# Fitting a nanobody to a thermonuclease family protein

The surface this nanobody covered was a patch of helices and adjoining loops on a thermonuclease family protein from Methylobacteriaceae. It combined leucines, alanines, glycines and a tyrosine with polar and charged side chains, including glutamine, arginine and glutamate. All structures and binding outcomes here were computed predictions, and none was measured.

The target sequence, which may be one domain of the protein: GETVPATAVPPPAPPAPIPSNAGPEVRGVPEVVDTGTLTIRGRTVRLLGVVGEGGALARQLARYLRRREVVCSGDTEMRCRLDGDDLAALIVTAGGARATEDAPPDLVEAEDQARAERAGLWQRER

The starting nanobody (VHH): EVQLVESGGGLVQAGGSLRLSCVASGIFNFLSVLAWYRQPPGNERDWVATIRGGITNYADSVKGRFTVSRDNAKNTLYLQMNSLEPEDTATYYCWDRLDDIWGQGTLVTVSS

Backbone model:
Amino acid sequence: GETVPATAVPPPAPPAPIPSNAGPEVRGVPEVVDTGTLTIRGRTVRLLGVVGEGGALARQLARYLRRREVVCSGDTEMRCRLDGDDLAALIVTAGGARATEDAPPDLVEAEDQARAERAGLWQRER
Amino acid sequence: EVQLVESGGGLVQAGGSLRLSCVASGIFNFLSVLAWYRQPPGNERDWVATIRGGITNYADSVKGRFTVSRDNAKNTLYLQMNSLEPEDTATYYCWDRLDDIWGQGTLVTVSS
């Protein structure tokens, strides 16, 4: 046949850990634009399901994240992790941002918790 | 640079109640974990309660009797202590995890 014998056996491909639903990964120490928007190495990263807040809350988040690396994945909007913890959930649970109308269930629950405990944004509601 | 000052300690009979306050000289970060610890006489400092963003956790020994809360407008962390027992006797400290800052403590003595 036309098959040419291989002069070298290709090495077996290592199993690649492919994150499901992941787009390109973005990793780095973020700059905070607001509590739902970061800049990582010059790239804008919007947190999936989060309505960001500026002002004092953004400055407090920036201080919390100072010199700390986050790992983000996704497409138009991303999920980010800080030391393995979901960053959006941390922020929303602490009352630092609102969940969007179509947010994933974990963020809706985080916002409900923050409202019930009058955390952050919710301490002055009404 | 943030300073924490506890107050509200004192002598109380068993079964009584007491409310401790911890006032900060600056604004608490909304992401900061704030906590109460206590140091019984001659013993190590033990964790009592933690609050972050309205979520609270308690040591088993105080669940149902103690309530931690926070008033960000007043930069104040509270510990409401009910149904006090002699083993609750300790110096109580507040702690801001983000800045790793402790207050100087307030003594609670529970007499039988």

Residues are numbered sequentially along each chain, not by an antibody scheme.

In the starting model, the binder's CDR1 loop lay against the target helix bearing L57, Q60, L61 and Y64, with binder F30 also reaching target A94 and G96. CDR2 met target L90, T93 and Q113, while CDR3 sat against target R63. From the framework, binder N72 hydrogen-bonded to target Q123. A script chose the mutations, and each mutant was built on and compared with the best design so far, called the baseline.

1. G54Y and I55Y, both in CDR2, ranked worse than the starting design, which remained the baseline. Binder G54 had only grazed target E117 and A119, while I55 had packed against target T93 and Q113. The mutant could not be placed confidently, so its contacts were unknown. Adjacent tyrosines may have been too bulky here, or the loop may have needed glycine's flexibility.

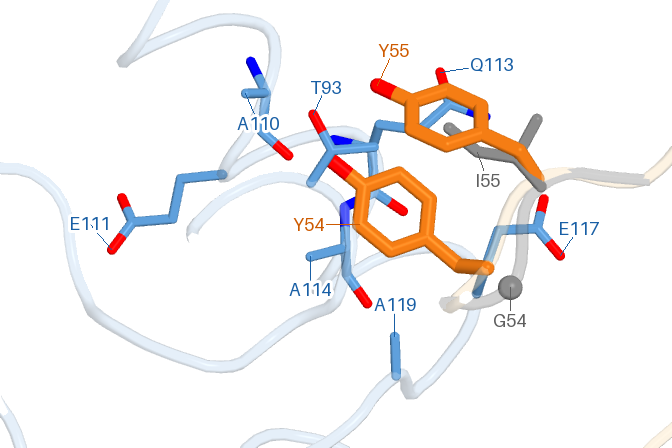
G54Y and I55Y laid onto the baseline pose near target T93, Q113, E117 and A119, with old side chains in gray, new ones in orange and target residues in blue. Only one of the repeated predictions is pictured each time, with dashes for its possible hydrogen bonds; only those that persist from model to model count as bonds in the text.

2. F30Y in CDR1 with G53L in CDR2 left computed binding about the same, and the pair was not kept. Binder F30 had packed against target L57, Q60, L61, A94 and G96, with a backbone hydrogen bond to Q60. In a shifted pose, the tyrosine lost that bond and the L61 contact but hydrogen-bonded to the backbone of target L57. Binder L53 reached target L90 and A94, where glycine had offered little. Binder L31 also gained target A94, while I55 lost target T93. The gains and losses may have cancelled.

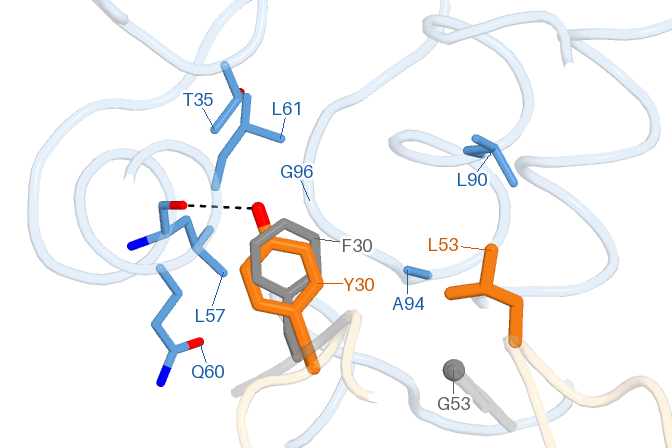
F30Y and G53L with target L57, Q60, L61, L90, A94 and G96.

3. Pairing F30Y with its CDR1 neighbor L31F was expected to hurt, and the baseline stood. Binder L31 had rested against target L61 and Y64, and no reliable pose showed what replaced those contacts. Because F30Y had appeared in a neutral mutant, suspicion fell on the larger, rigid ring at position 31, although this pair could not establish the cause.

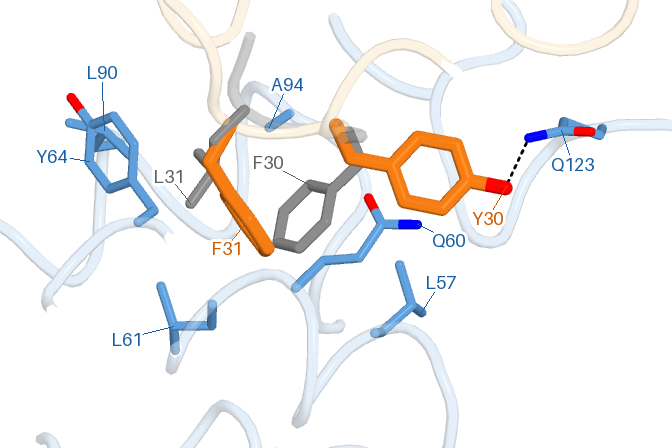
F30Y and L31F with target L57, Q60, L61, Y64, L90 and A94.

4. With F30E in CDR1 and D99N in CDR3, computed binding went far down, and both were discarded. Binder F30 had covered a largely nonpolar patch around target L57, L61 and A94, and binder D99 had formed a salt bridge with target R63. The new pose was uncertain, but chemistry suggested two costs: glutamate would have to shed water to sit among hydrophobic groups, and asparagine lacked the charge to pair with arginine.

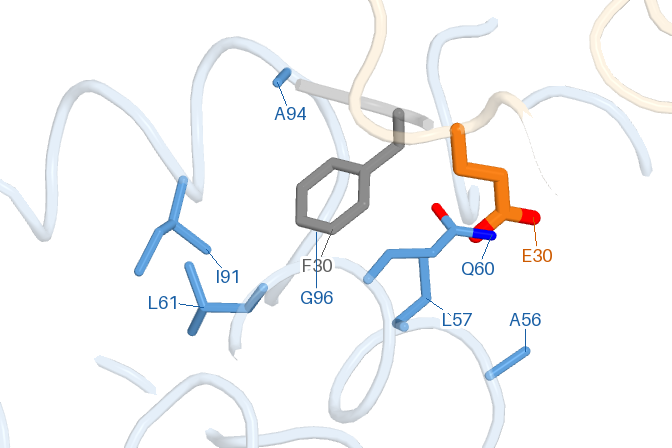
F30E laid onto the baseline pose among target L57, Q60, L61, I91, A94 and G96.

5. The CDR1 mutant carrying F28S and L31F ranked lower and was dropped. Binder F28 had only brushed target Q60, whereas L31 had packed directly against target L61 and Y64. No dependable pose emerged. A second setback involving L31F was consistent with a poor fit for the ring, though serine at position 28 could also have altered the loop.

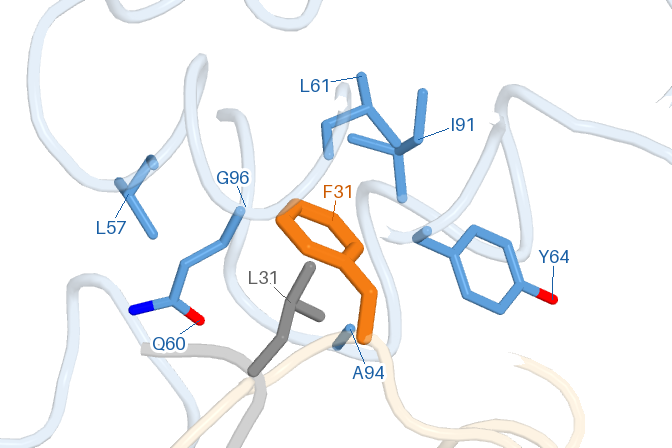
L31F with target L57, Q60, L61, Y64, I91 and A94.

6. L98Q and D99S in CDR3 were expected to make a weaker binder, so neither was carried forward. Both original residues had engaged target R63, the leucine by packing against it and the aspartate through its charge. The mutant's placement was unresolved, but two neutral polar side chains would plausibly have served that arginine less well.

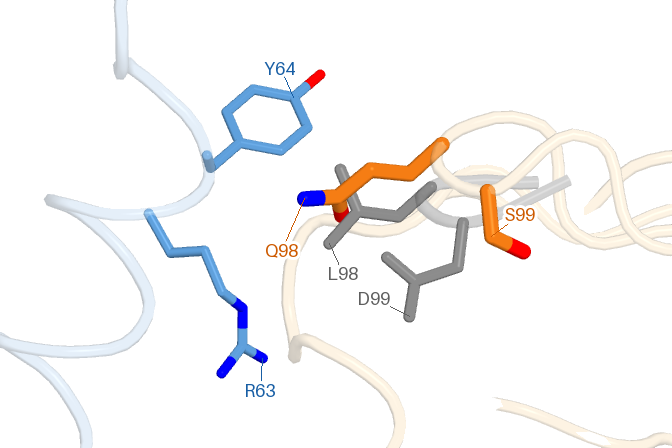
L98Q and D99S beside target R63 and Y64.

7. Computed binding went down with I27L and F30M in CDR1, leaving the baseline unchanged. Binder I27 had made only glancing contact with target Q60, while F30 had spanned the surface from target L57 to G96. Methionine was still hydrophobic, but its flexible chain may have fitted less snugly. Without a trustworthy pose or separate mutants, that remained a guess.

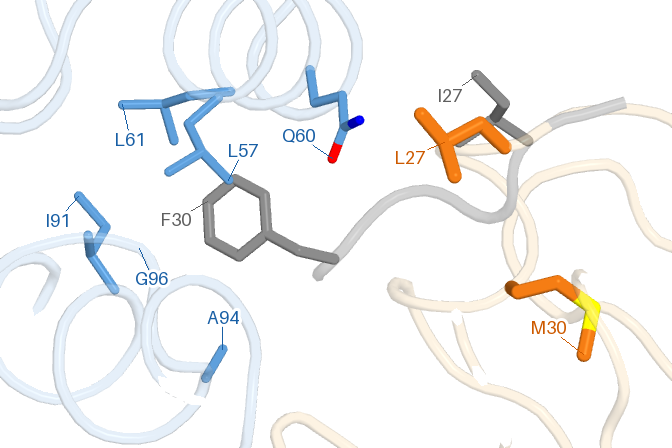
I27L and F30M laid onto the baseline pose near target L57, Q60, L61, A94 and G96.

8. G53T in CDR2 with L98S in CDR3 ranked worse and was set aside. Binder G53 had skimmed target T93, A94 and A119, and binder L98 had leaned on target R63. The prediction did not settle on a pose. Serine may have given up the leucine's packing, or threonine may have brought a hydroxyl to a spot with no partner for it.

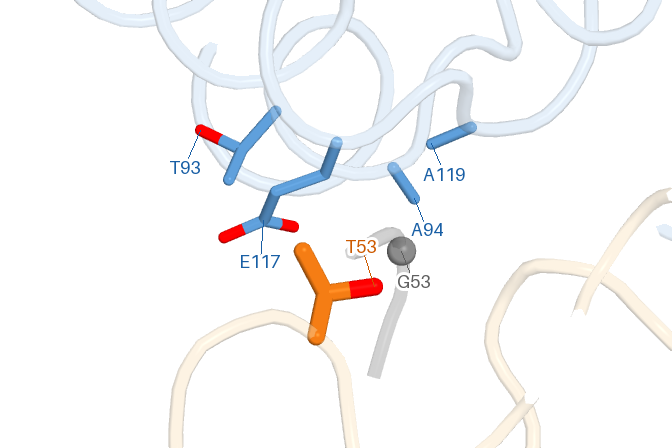
G53T near target T93, A94, E117 and A119.

9. G53V and I55S in CDR2 ranked better, and this mutant became the baseline. Where glycine had hardly reached the surface, valine packed against target L90, T93 and A94. Serine gave up the isoleucine's contacts with target T93 and Q113 and made no steady ones of its own. The pose shifted, and binder N72 gained packing on target A119, a hydrogen bond to the backbone of target E117, and another from its own backbone to target Q123. Valine resembles threonine with a methyl in place of the hydroxyl, so a nonpolar group plausibly suited this spot, but neither mutation was tested alone.

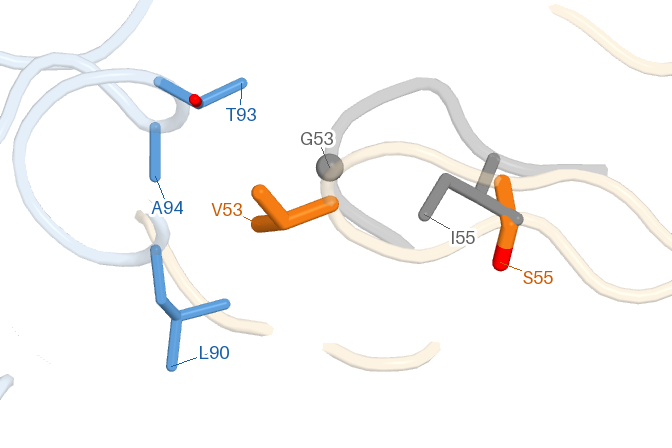
G53V and I55S near target L90, T93 and A94, with the old binder laid onto the new pose.

10. On its own, F28I in CDR1 was expected to help, and it was kept. Both phenylalanine and isoleucine only grazed target Q60, so direct contacts did not explain the gain. The pose shifted, and the smaller side chain may have changed how the loop sat.

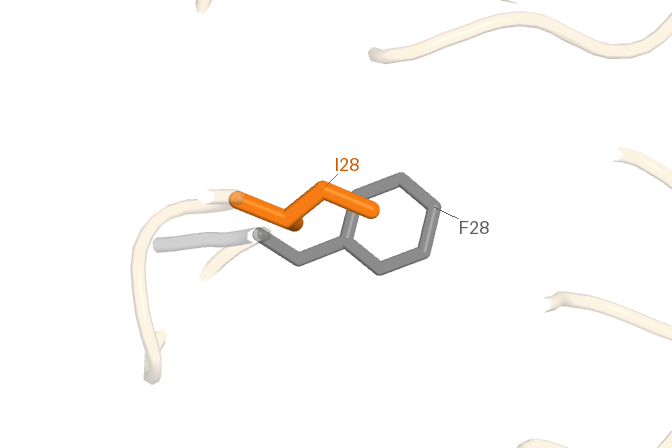
F28I, with no target residue close enough to be drawn.

11. N29Y in CDR1 ranked far lower, so asparagine stayed. Binder N29 had packed against target Q60 and hydrogen-bonded to its backbone. In the shifted pose, Y29 instead used its own backbone to bond with target G120 and Q123. Binder I28 and L31 gained backbone hydrogen bonds to target Q60, while V53 lost target T93. The new bonds did not rescue the ranking, suggesting that asparagine's short amide had held the loop in a more favorable position.

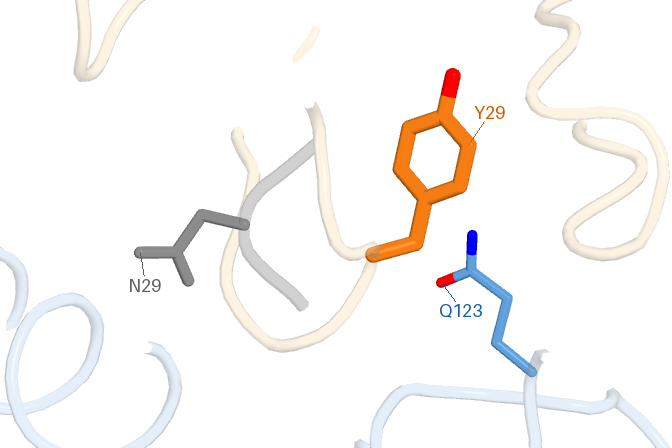
N29Y near target Q123, with the old binder laid onto the new pose.

12. Computed binding went up with V33T in CDR1 and R97K in CDR3, and both joined the baseline. Neither position made steady contact with the target before or after. As the pose shifted, binder N72 actually lost the hydrogen bonds it had gained to target E117 and Q123, and binder L98 stopped packing on target R63. The contacts did not account for the improvement, though an indirect effect on loop shape was possible.

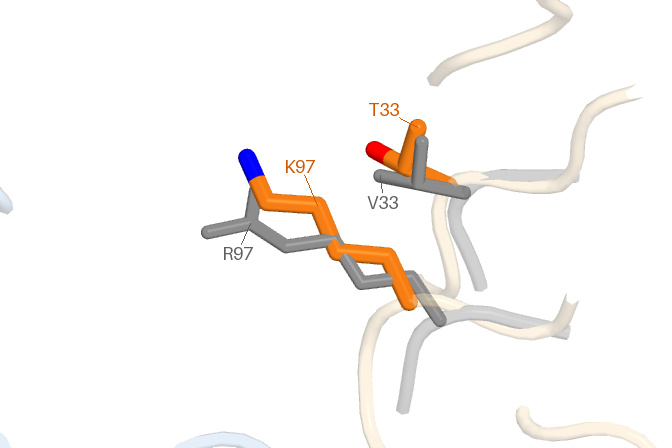
V33T and R97K, with no target residue near enough to appear.

13. N29P in CDR1 was expected to be a much weaker binder and was rejected. Proline packed against target Q60, R63 and Y64 but lost asparagine's hydrogen bond to the Q60 backbone. The pose moved, with binder F30 gaining target I91 and binder L31 losing target L61. Proline cannot donate a hydrogen bond and restricts the backbone. As with tyrosine, the missing bond to Q60 offered a likely explanation.

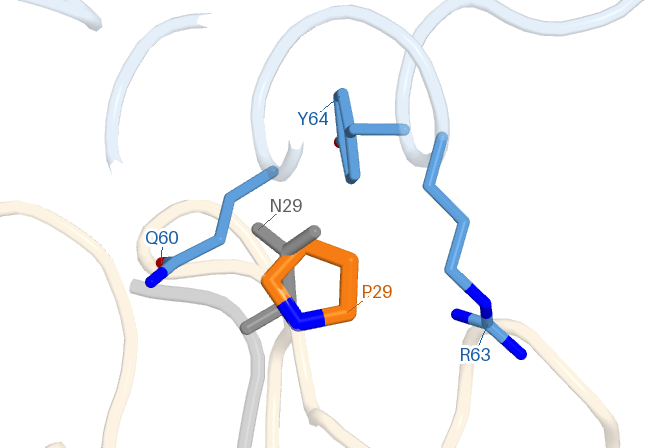
N29P with target Q60, R63 and Y64.

14. F30I in CDR1 together with R52F in CDR2 ranked higher and became the baseline. Isoleucine kept the packing on target L57 and A94 and the backbone hydrogen bond to Q60, while giving up the ring's packing on Q60 and G96. Binder R52 had by now only brushed target D85, whereas F52 packed against target Y64 and L90, natural partners for an aromatic ring. In the shifted pose, binder L31 gained target A94, and N72 engaged target A119 and the E117 backbone. A more continuous hydrophobic interface was a plausible reason, although the credit could not be divided between the mutations.

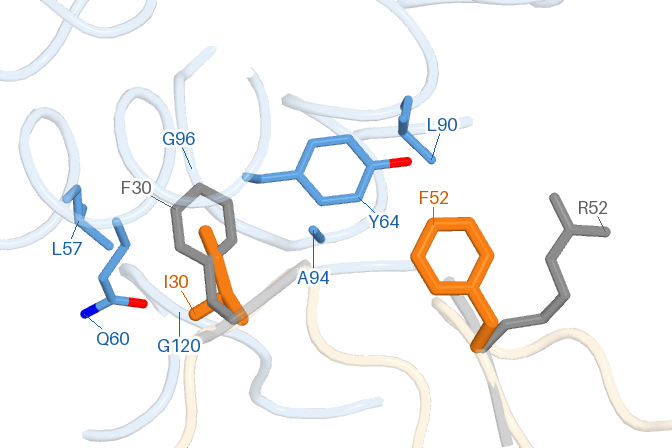
F30I and R52F with target L57, Q60, Y64, L90, A94 and G96.

15. I30L and L31V in CDR1 sent computed binding far down, and the baseline held. Binder I30 had touched target L57 and A94, while L31 had bridged target L61, Y64, L90 and A94. No convincing pose was found. Both replacements were hydrophobic, which pointed to shape: valine may have been too short, and leucine at position 30 branched in a different place.

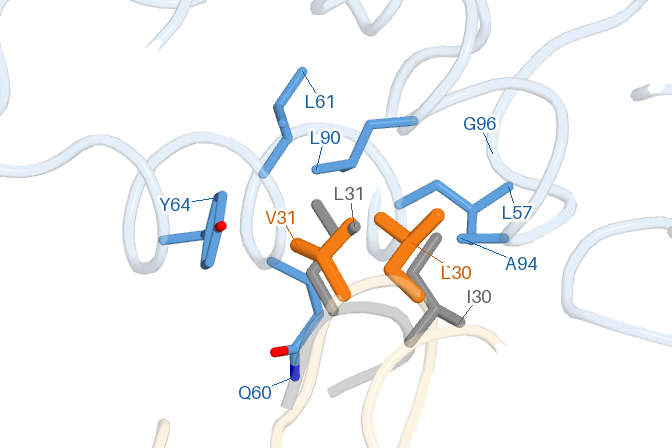
I30L and L31V with target L57, Q60, L61, Y64, L90 and A94.

16. The combination of L31I in CDR1 and G54D in CDR2 ranked far worse and was not kept. Binder L31 had sat among the target's hydrophobic side chains, and G54 had lain just within reach of target Q113 and E117. The new contacts could not be assigned with confidence. Aspartate may have been repelled by E117, and isoleucine may have disturbed the packing.

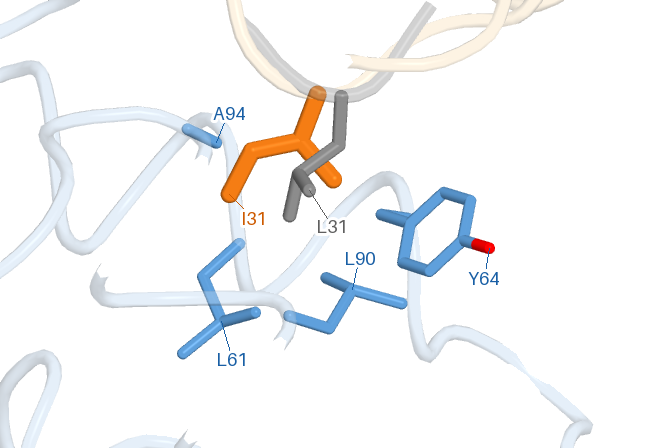
L31I with target L61, Y64, L90 and A94.

17. L31I alone was expected to hurt greatly, so leucine remained. Isoleucine still packed against target Y64 and L90 but lost L61 and A94, and binder L98 lost a backbone hydrogen bond to target R63. Leucine and isoleucine have the same atoms, but isoleucine branches closer to the backbone, which apparently kept it from filling the same space. This mutation was enough for a large drop without G54D.

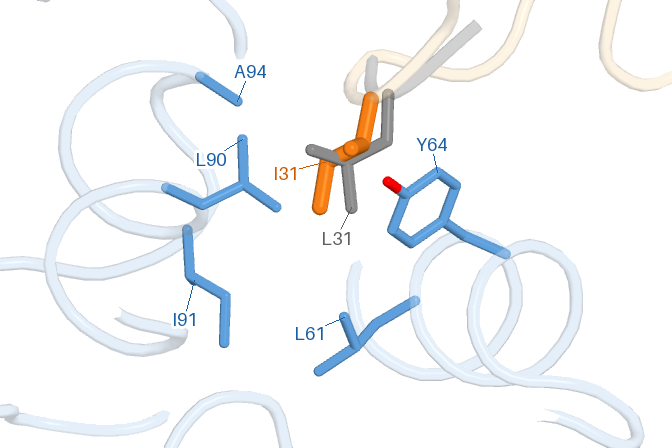
L31I with target L61, Y64, L90, I91 and A94.

18. N29T with I30E in CDR1 ranked far lower, and neither was adopted. Binder N29 had bonded to the backbone of target Q60, and I30 had covered target L57 and A94. The mutant had no reliable placement. Threonine may have been too short to reproduce the bond, while glutamate again brought a charge to a nonpolar patch.

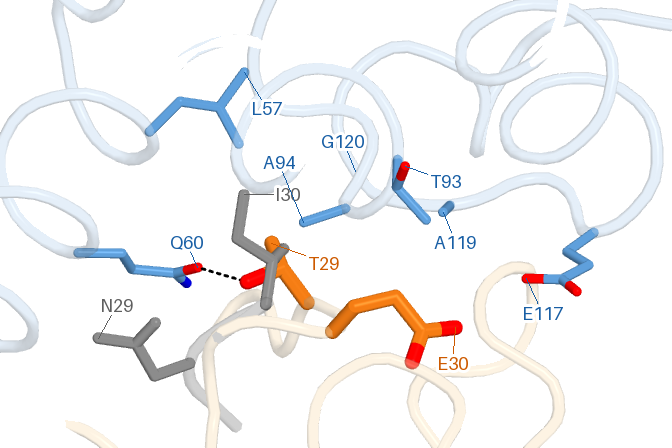
N29T and I30E with target L57, Q60, T93, A94, E117, A119 and G120.

The best design overall was mutant 14, which carried F28I, F30I, V33T, R52F, G53V, I55S and R97K. It ranked far better than the starting nanobody, and its interface was predicted with confidence.

Its sequence: EVQLVESGGGLVQAGGSLRLSCVASGIINILSTLAWYRQPPGNERDWVATIFVGSTNYADSVKGRFTVSRDNAKNTLYLQMNSLEPEDTATYYCWDKLDDIWGQGTLVTVSS

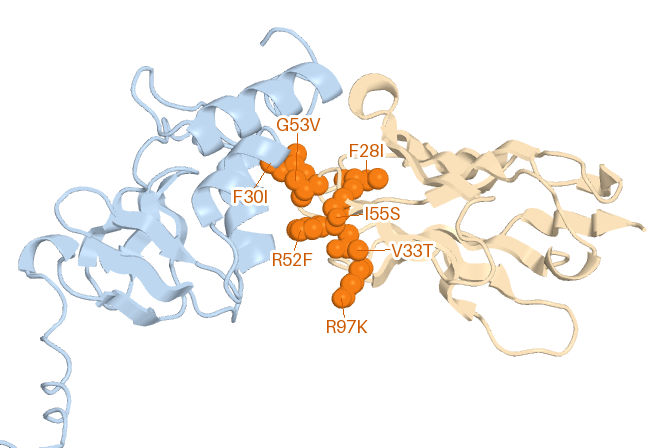
The whole final complex, with the target in pale blue, the binder in pale orange and side chains that differ from the start as orange spheres.

Against this target, the predictions favored closely fitted hydrophobic side chains over target L57, L61, Y64, L90 and A94, with polar contacts around them. The clearest preferences, both backed by single mutations, were in CDR1: asparagine at binder position 29 to bond with the backbone of target Q60, and leucine at 31 to span target L61, Y64, L90 and A94. With less certainty, because they arrived in paired mutations, the predictions favored isoleucine at binder position 30, an aromatic ring at 52 against target Y64 and L90, and a compact nonpolar valine at 53 against target T93 and A94. Around this core, binder L98 and D99 gave target R63 packing and an opposite charge, and binder N72 met target E117, A119 and Q123. Residues with little direct contact mattered too, as F28I and the pair V33T and R97K showed.

The predictions argued against replacing binder N29 or L31, even with a close relative such as isoleucine for leucine. They also disfavored mutants that put glutamate at position 30, replaced G54 with a bulky or acidic residue, or traded L98 or D99 for neutral polar side chains, although those changes were only tried alongside others.